Biochemist: The target is a YunC family protein from Desulfonatronospira sp., with this sequence: MEECGQVIIDGKTYRYVDFPTPRTKLLVIRGGKGILGCGYFNMSVAEKIDEALAIVRGVQSVEDMLEAEVRKVSPAARELGVTPGMTGRQAMQLMA

The starting minibinder is: MDFYEELEKIMEEAKLPEDDFFAKIAAYALGDQLLEESKDPEEALELFREKIKELIEVLKRME

In silico complex, binder last:
Amino acid sequence: MEECGQVIIDGKTYRYVDFPTPRTKLLVIRGGKGILGCGYFNMSVAEKIDEALAIVRGVQSVEDMLEAEVRKVSPAARELGVTPGMTGRQAMQLMA
Amino acid sequence: MDFYEELEKIMEEAKLPEDDFFAKIAAYALGDQLLEESKDPEEALELFREKIKELIEVLKRME
Repeated sequence: MEECGQVIIDGKTYRYVDFPTPRTKLLVIRGGKGILGCGYFNMSVAEKIDEALAIVRGVQSVEDMLEAEVRKVSPAARELGVTPGMTGRQAMQLMA
Repeated sequence: MDFYEELEKIMEEAKLPEDDFFAKIAAYALGDQLLEESKDPEEALELFREKIKELIEVLKRME
């Protein structure tokens, strides 16, 4: 399995990391203005560097992330219109 | 012991680009994930020292 790749979201291509850890995997999708991360991403780090970060939980694949509910949103991502409760797909569209 | 202080030392030793915010956020997430999985800060740091090198190579392939 590739540890990184590309996913198409509404006609745009985004790069992602799918990096194996001993018990699961590190998942993140890179957008032009921010990132959609799995539950292990650190909101305090995103706030410190003023990075747009939206967090989803309970995901095992990039496809899962797009359908999952956003649980946490950094201030920079909130300025882009990202809110908890939207799908990861919607968040990625706003952080494109 | 300060887990994040040691984590940051390892990131510097591995030459994680300091101005690459994506790489930095991903590295912290990897550290948090390894800590949660191992439940032992020393074991997590040992694994991080190995895994961060692999993650950096993956990030280079994304360019």

How does it sit?

Structural biologist: It binds through its second and third helices. On helix 2, F22 lies against the target's V17, V28, R30 and I35, I25 meets a mostly hydrophobic patch around the target's F41, and Q33 and E37 hydrogen-bond to the target's loop at T21. Helix 3 covers the target's F19 and reaches the beginning of that chain. Every structure here, and every gain, loss or tie, is a computed estimate rather than a measurement.

Biochemist: What is the predicted verdict on the first step, I25L/D32A: a help, a hindrance, or neither?

Structural biologist: A help. Both replacements are in helix 2. Leucine keeps isoleucine's contacts with the target's F41, A46, I49 and E51, trading I35 for V45. Alanine packs on the target's Y40, which aspartate only grazed. A better hydrophobic fit is plausible, though neither replacement can claim the credit alone. Both carry forward.

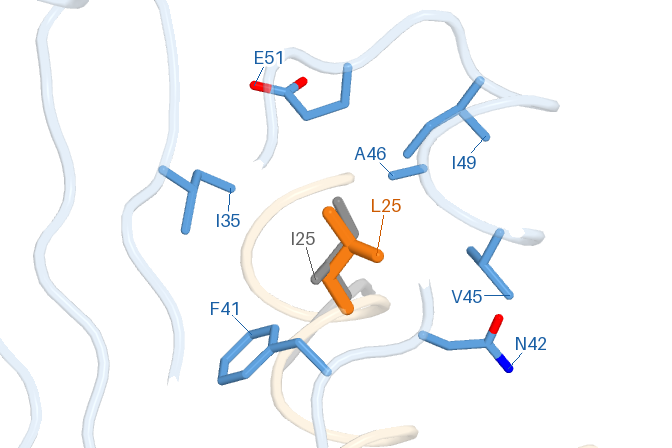
I25L beside the target's F41, V45 and I49, with the old side chain gray, the new one orange and target residues blue. Dashes in these pictures mark polar contacts in a single prediction; the text counts only contacts that most of the models share.

Biochemist: Does K51W make it a weaker binder in the model?

Structural biologist: Yes, much weaker. The helix 3 lysine rests on the target's F19, and tryptophan extends that contact to P20, T21 and P22. But the binder's Q33 stops packing on T21, and its L47 leaves P22. The bulky ring may disturb how its neighbors meet that loop. Lysine stays.

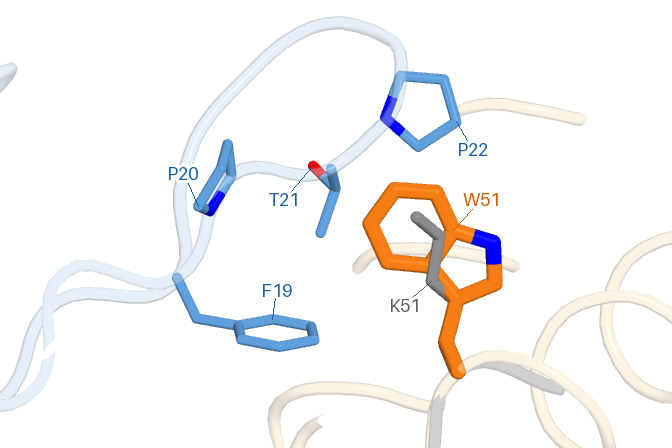
K51W with the target's F19, P20, T21 and P22.

Biochemist: Is E36L/V58W expected to weaken or strengthen the association?

Structural biologist: Weaken it greatly. Before, E36 on helix 2 lies against the target's Y40, and V58 on helix 3 fits against its E3, C4 and F19. The variant has no reliable placement, so I cannot describe new contacts. Tryptophan may be too large for a valine's space, but the two effects cannot be separated. Neither is kept.

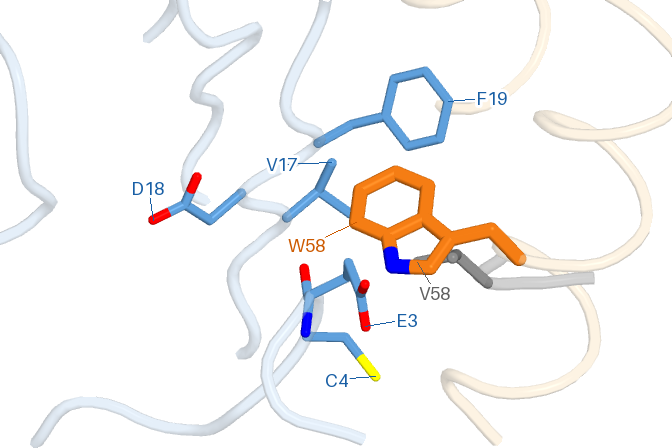
V58W with the target's E3, C4, V17 and F19.

Biochemist: How do the predictions judge E37I?

Structural biologist: As a large hindrance. This helix 2 glutamate hydrogen-bonds to the target's T21 and the backbone of R23. Isoleucine's side chain can make neither bond and just leans on P22. That loop apparently wants a hydrogen-bonding partner, so the replacement is dropped.

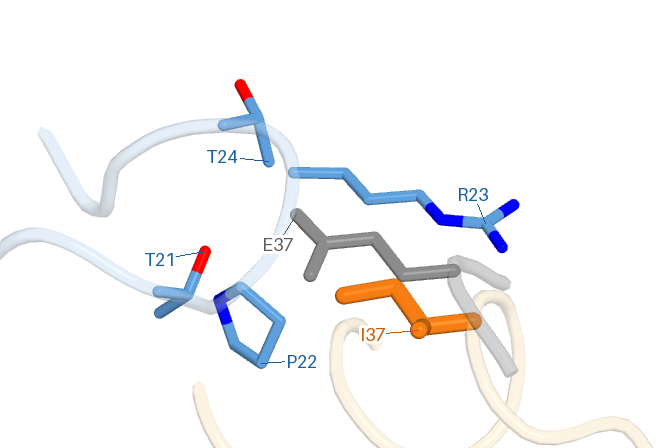
E37I with the target's T21, P22, R23 and T24.

Biochemist: Is predicted binding weaker with its neighbor's replacement, Q33A?

Structural biologist: Not weaker, just about equivalent. Glutamine's hydrogen bonds to the target's T21 and K25 backbone disappear, while alanine still touches Y40. The binder's E37 picks up a bond to the target's T24 backbone, which may compensate. The best design so far is unchanged.

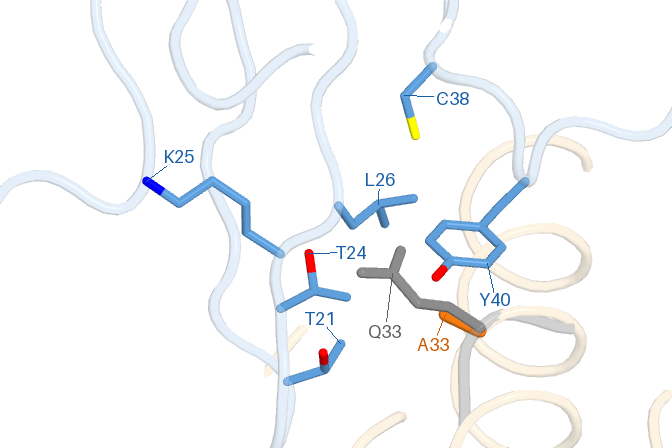
Q33A with the target's T21, K25 and Y40.

Biochemist: Which way does L25E/A29S/E54D move the modelled association?

Structural biologist: It weakens it. Glutamate at 25 bonds to the target's A46 backbone but loses I49 and E51, and brings a charge into a largely nonpolar patch. Serine at 29 keeps the target's F41 but loses Y40. Aspartate at 54, on helix 3, is no longer close to the like-charged target E3. I suspect the added polarity on helix 2 outweighs that relief. All three are discarded.

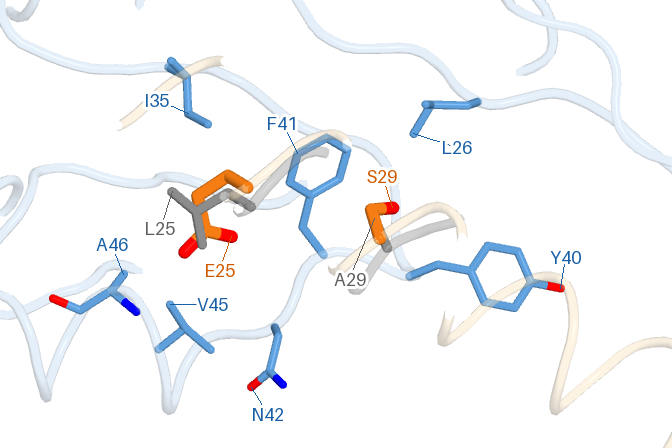
L25E and A29S with the target's Y40, F41, V45 and A46.

Biochemist: Does A32V/E54R count as a predicted help or hindrance?

Structural biologist: Neither, really. Arginine turns a like-charge encounter with the target's E3 into a salt bridge and still packs on F19. Valine, though larger than alanine, hardly reaches the target's Y40. The effects may cancel, or an exposed salt bridge may be worth little. The pair is not adopted.

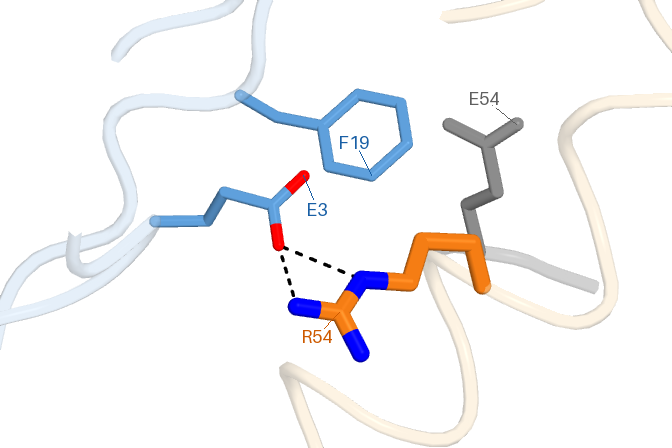
E54R with the target's E3 and F19.

Biochemist: Should we expect a weaker binder from A26T?

Structural biologist: A stronger one, in fact. This helix 2 alanine only brushes the target's L26 and F41. Threonine packs against F41, and the binder's L30 now reaches the target's L26. The slightly larger side chain probably fills spare room. It joins the best design so far.

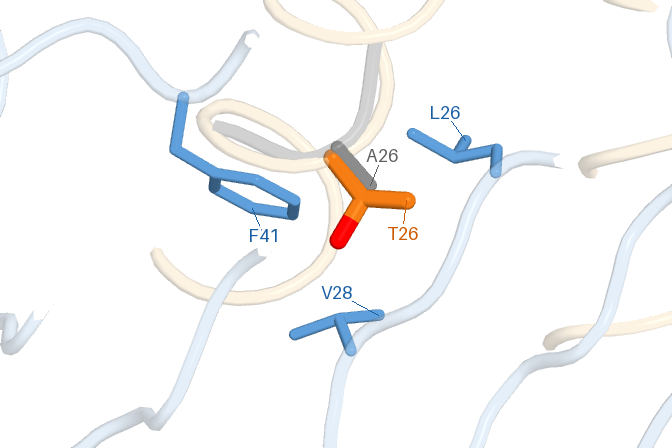
A26T with the target's L26, V28 and F41.

Biochemist: Does F21Y/L34K/E37R weaken or strengthen the computed association?

Structural biologist: Weakens it sharply. Along helix 2, tyrosine meets the target's I49 as phenylalanine did, but lysine gives up leucine's packing on T21 and P22, and arginine loses glutamate's hydrogen bonds to that loop. Added positive charge near the target's R23 may also be unwelcome, although no replacement is isolated. None is retained.

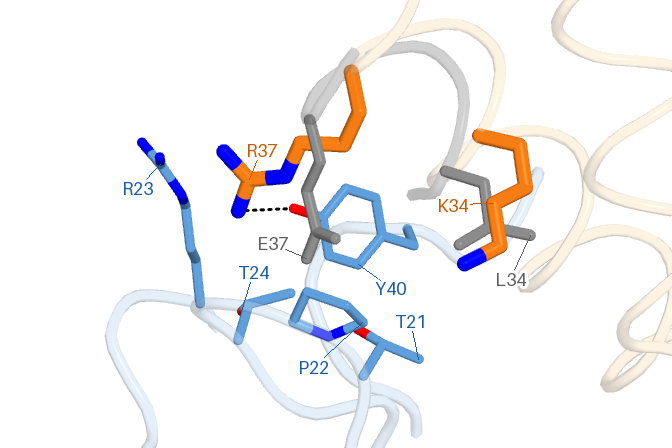
E37R and L34K with the target's T21, P22 and R23.

Biochemist: What is the predicted verdict on F21M/L25N?

Structural biologist: A hindrance. Methionine preserves the contact with the target's I49. Asparagine, however, holds only F41 from leucine's patch, and the binder's T26 slips off that same ring. Lost hydrophobic coverage is the likelier cause. Both are set aside.

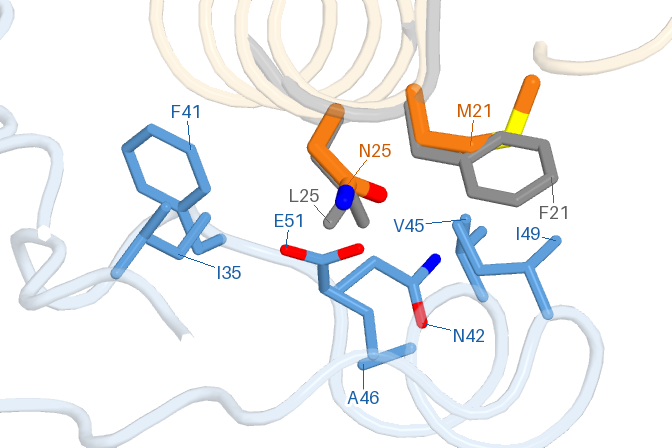
L25N and F21M with the target's F41, V45, A46 and I49.

Biochemist: Does the model make L25Q/T26A a weaker binder?

Structural biologist: Yes, weaker. Glutamine hydrogen-bonds to the target's E51 and keeps F41 and V45, but lets go of A46 and I49. Alanine undoes threonine's packing on F41. The new bond does not seem to repay those combined losses, so the binder keeps L25 and T26.

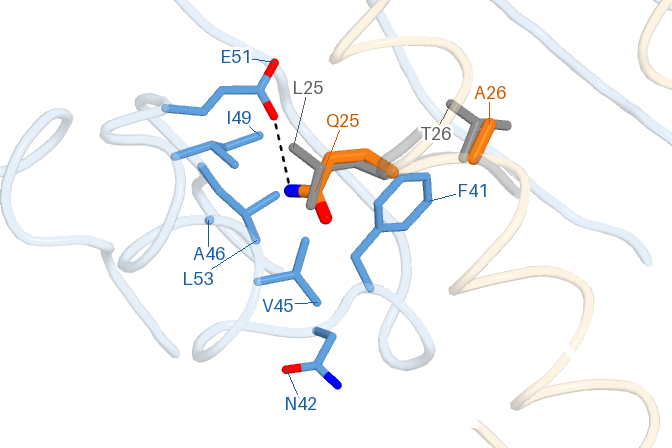
L25Q and T26A with the target's F41, V45 and E51.

Biochemist: And is the association predicted to weaken or strengthen with L25I/T26A/K51E?

Structural biologist: To weaken, by a lot. Positions 25 and 26 return to their starting residues: isoleucine regains the target's I35 but loses I49 and E51, and alanine loosens the contact with F41. Glutamate at 51 still lies on the target's F19. Its reversed charge may matter, but the contacts do not fully explain so large a drop. Nothing carries forward.

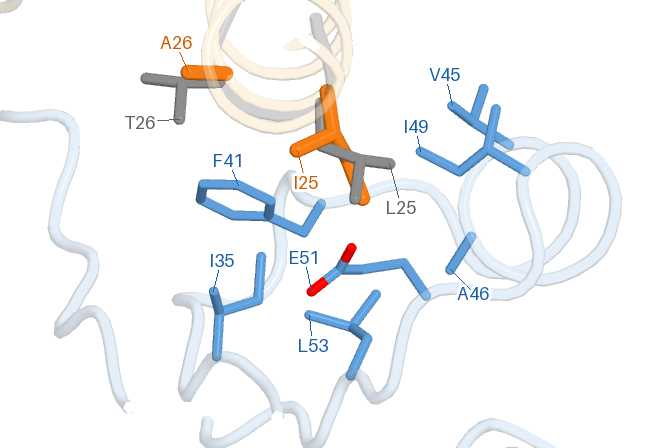
L25I and T26A with the target's I35, F41, V45 and A46.

Biochemist: Is F22Y/Y28W/A29I a help or a hindrance, as computed?

Structural biologist: A severe hindrance, with no dependable binding pose. In the best design so far, F22 nestles among the target's V17, V28, R30 and I35, Y28 touches V45, and A29 sits against Y40 and F41. Each replacement enlarges a helix 2 side chain, so crowding is a reasonable guess. They are all rejected.

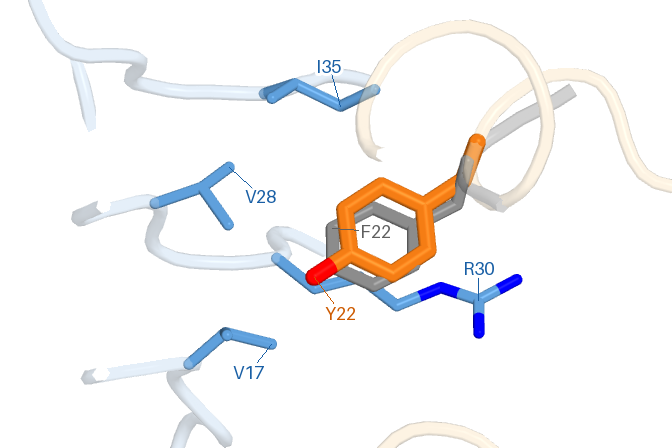
F22Y, laid onto the earlier design's pose, with the target's V17, V28, R30 and I35.

Biochemist: Would Q33E/L55V give weaker predicted binding?

Structural biologist: Yes, far weaker, and again the placement is uncertain. Alanine is tolerated at 33, so losing glutamine's hydrogen bonds seems an insufficient reason. Placing a charge against the target's loop might be costly, as might shortening the helix 3 leucine that packs on the target's F19. Neither goes forward.

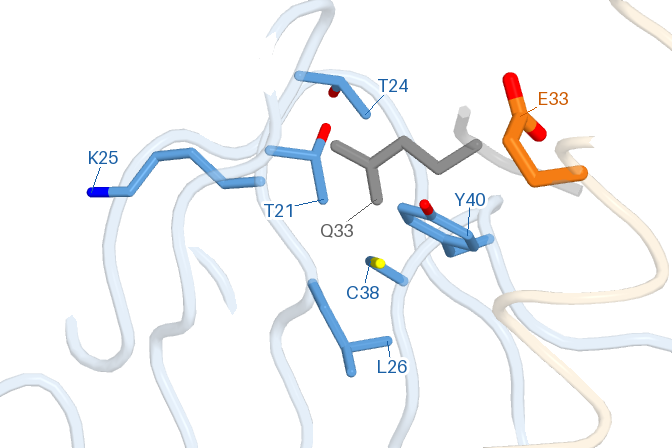
Q33E with the target's T21, K25 and Y40.

Biochemist: Does F21G/Q33A/E37Q weaken or strengthen the modelled association?

Structural biologist: Strengthens it. Glutamine at 37 keeps the bonds to the target's T21 and R23 backbone, adds one to Y40 and packs on P22. Alanine at 33 retains only Y40, and glycine at 21 gives up most contact with I49. Elsewhere, the binder's D20 forms a salt bridge with the target's R30, and its E36 bonds to Y40. Q33A alone was neutral earlier, which points toward the other two or the combination. All three enter the best design so far.

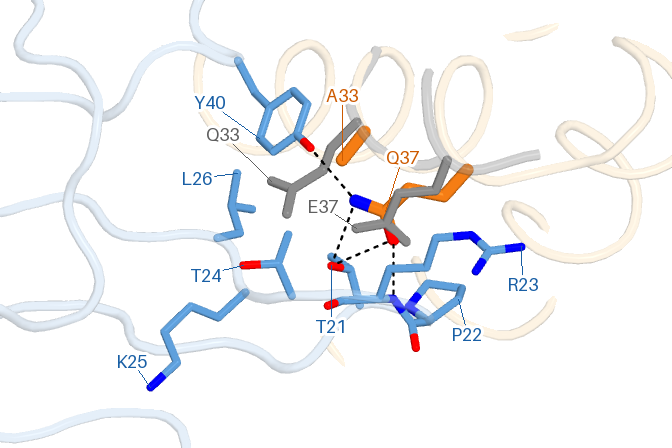
E37Q and Q33A with the target's T21, P22, R23 and Y40.

Biochemist: How does A29V/L30D/M62I fare in the predictions?

Structural biologist: It is a major hindrance, and no convincing pose emerges. Valine adds bulk where alanine meets the target's Y40 and F41. Aspartate puts a charge where leucine covers F19. Isoleucine branches where helix 3's flexible methionine lies along C4, R15, Y16 and V17. Any could be responsible, and none is kept.

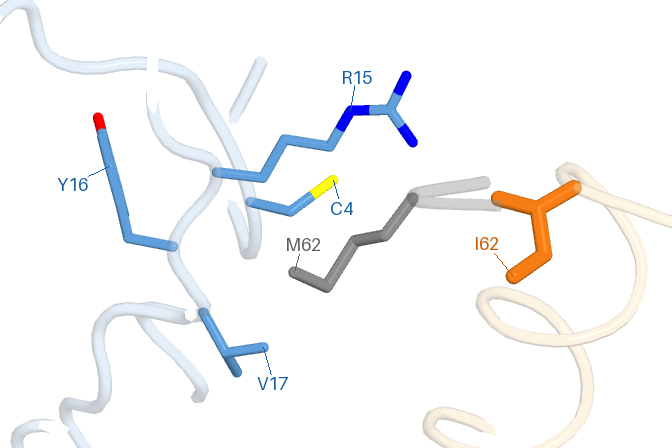
M62I, laid onto the earlier design's pose, with the target's C4, R15, Y16 and V17.

Biochemist: Is Y4I/K15G expected to make a weaker binder?

Structural biologist: No, a roughly equivalent one. Position 4 in helix 1 and position 15 in the following loop make no lasting target contact before or after, which probably explains the tie. The design stays as it is.

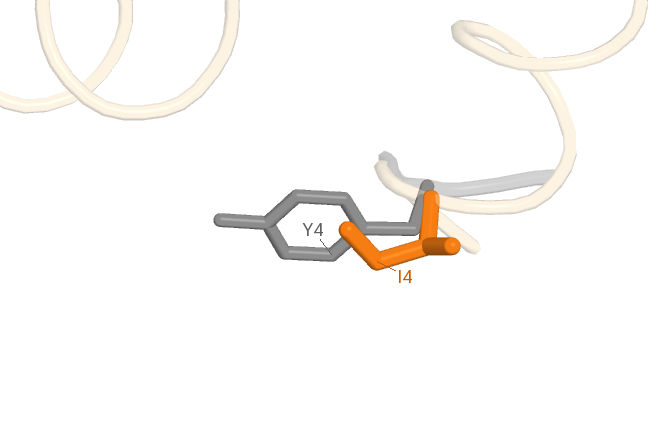
Y4I, with no target residue close enough to be drawn.

Biochemist: Does K24I weaken or strengthen the predicted association?

Structural biologist: It does neither. Isoleucine on helix 2 packs against the target's I49, which lysine only skims, but this apparently peripheral contact brings no clear benefit. Lysine remains.

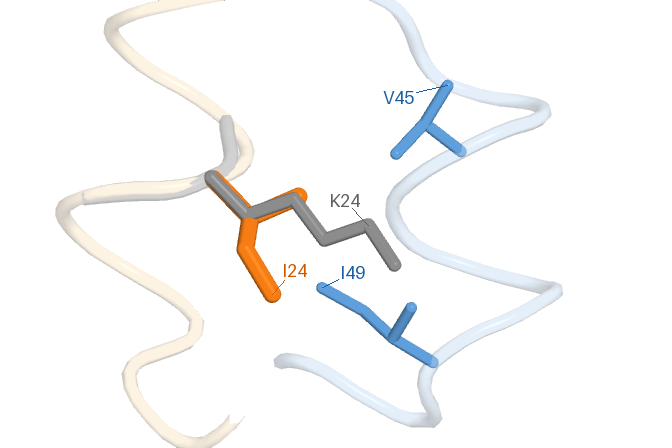
K24I with the target's V45 and I49.

Biochemist: Which design is best overall?

Structural biologist: The one carrying F21G/I25L/A26T/D32A/Q33A/E37Q, which has a confidently modelled interface and is predicted to bind far better than the start: MDFYEELEKIMEEAKLPEDDGFAKLTAYALGAALLEQSKDPEEALELFREKIKELIEVLKRME

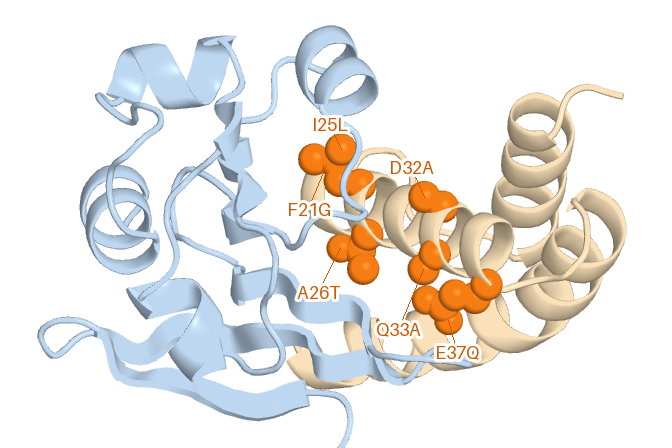
The final complex, target pale blue and binder pale orange, with side chains that differ from the start as orange spheres.

Biochemist: So what does this target want from a binder?

Structural biologist: The predictions favor close, moderately sized packing around the target's F41 and Y40: leucine at binder position 25, threonine at 26, and alanine at 29 and 32. They favor a hydrogen-bonding side chain at 37 for the target's T21 and R23 backbone, with glutamine in the best design, while 21 and 33 can be small. The binder's F22 and M62 cover the target's strands, and L30, L55 and V58 gather around its F19, though these are never changed alone.

The clearest things to avoid are tryptophan at 51 and isoleucine at 37. Combined replacements also argue against polar residues at 25, extra bulk at 29 or 58, and new charges at 30, 33 or 34. An added contact helps the predictions mainly when the surrounding fit survives.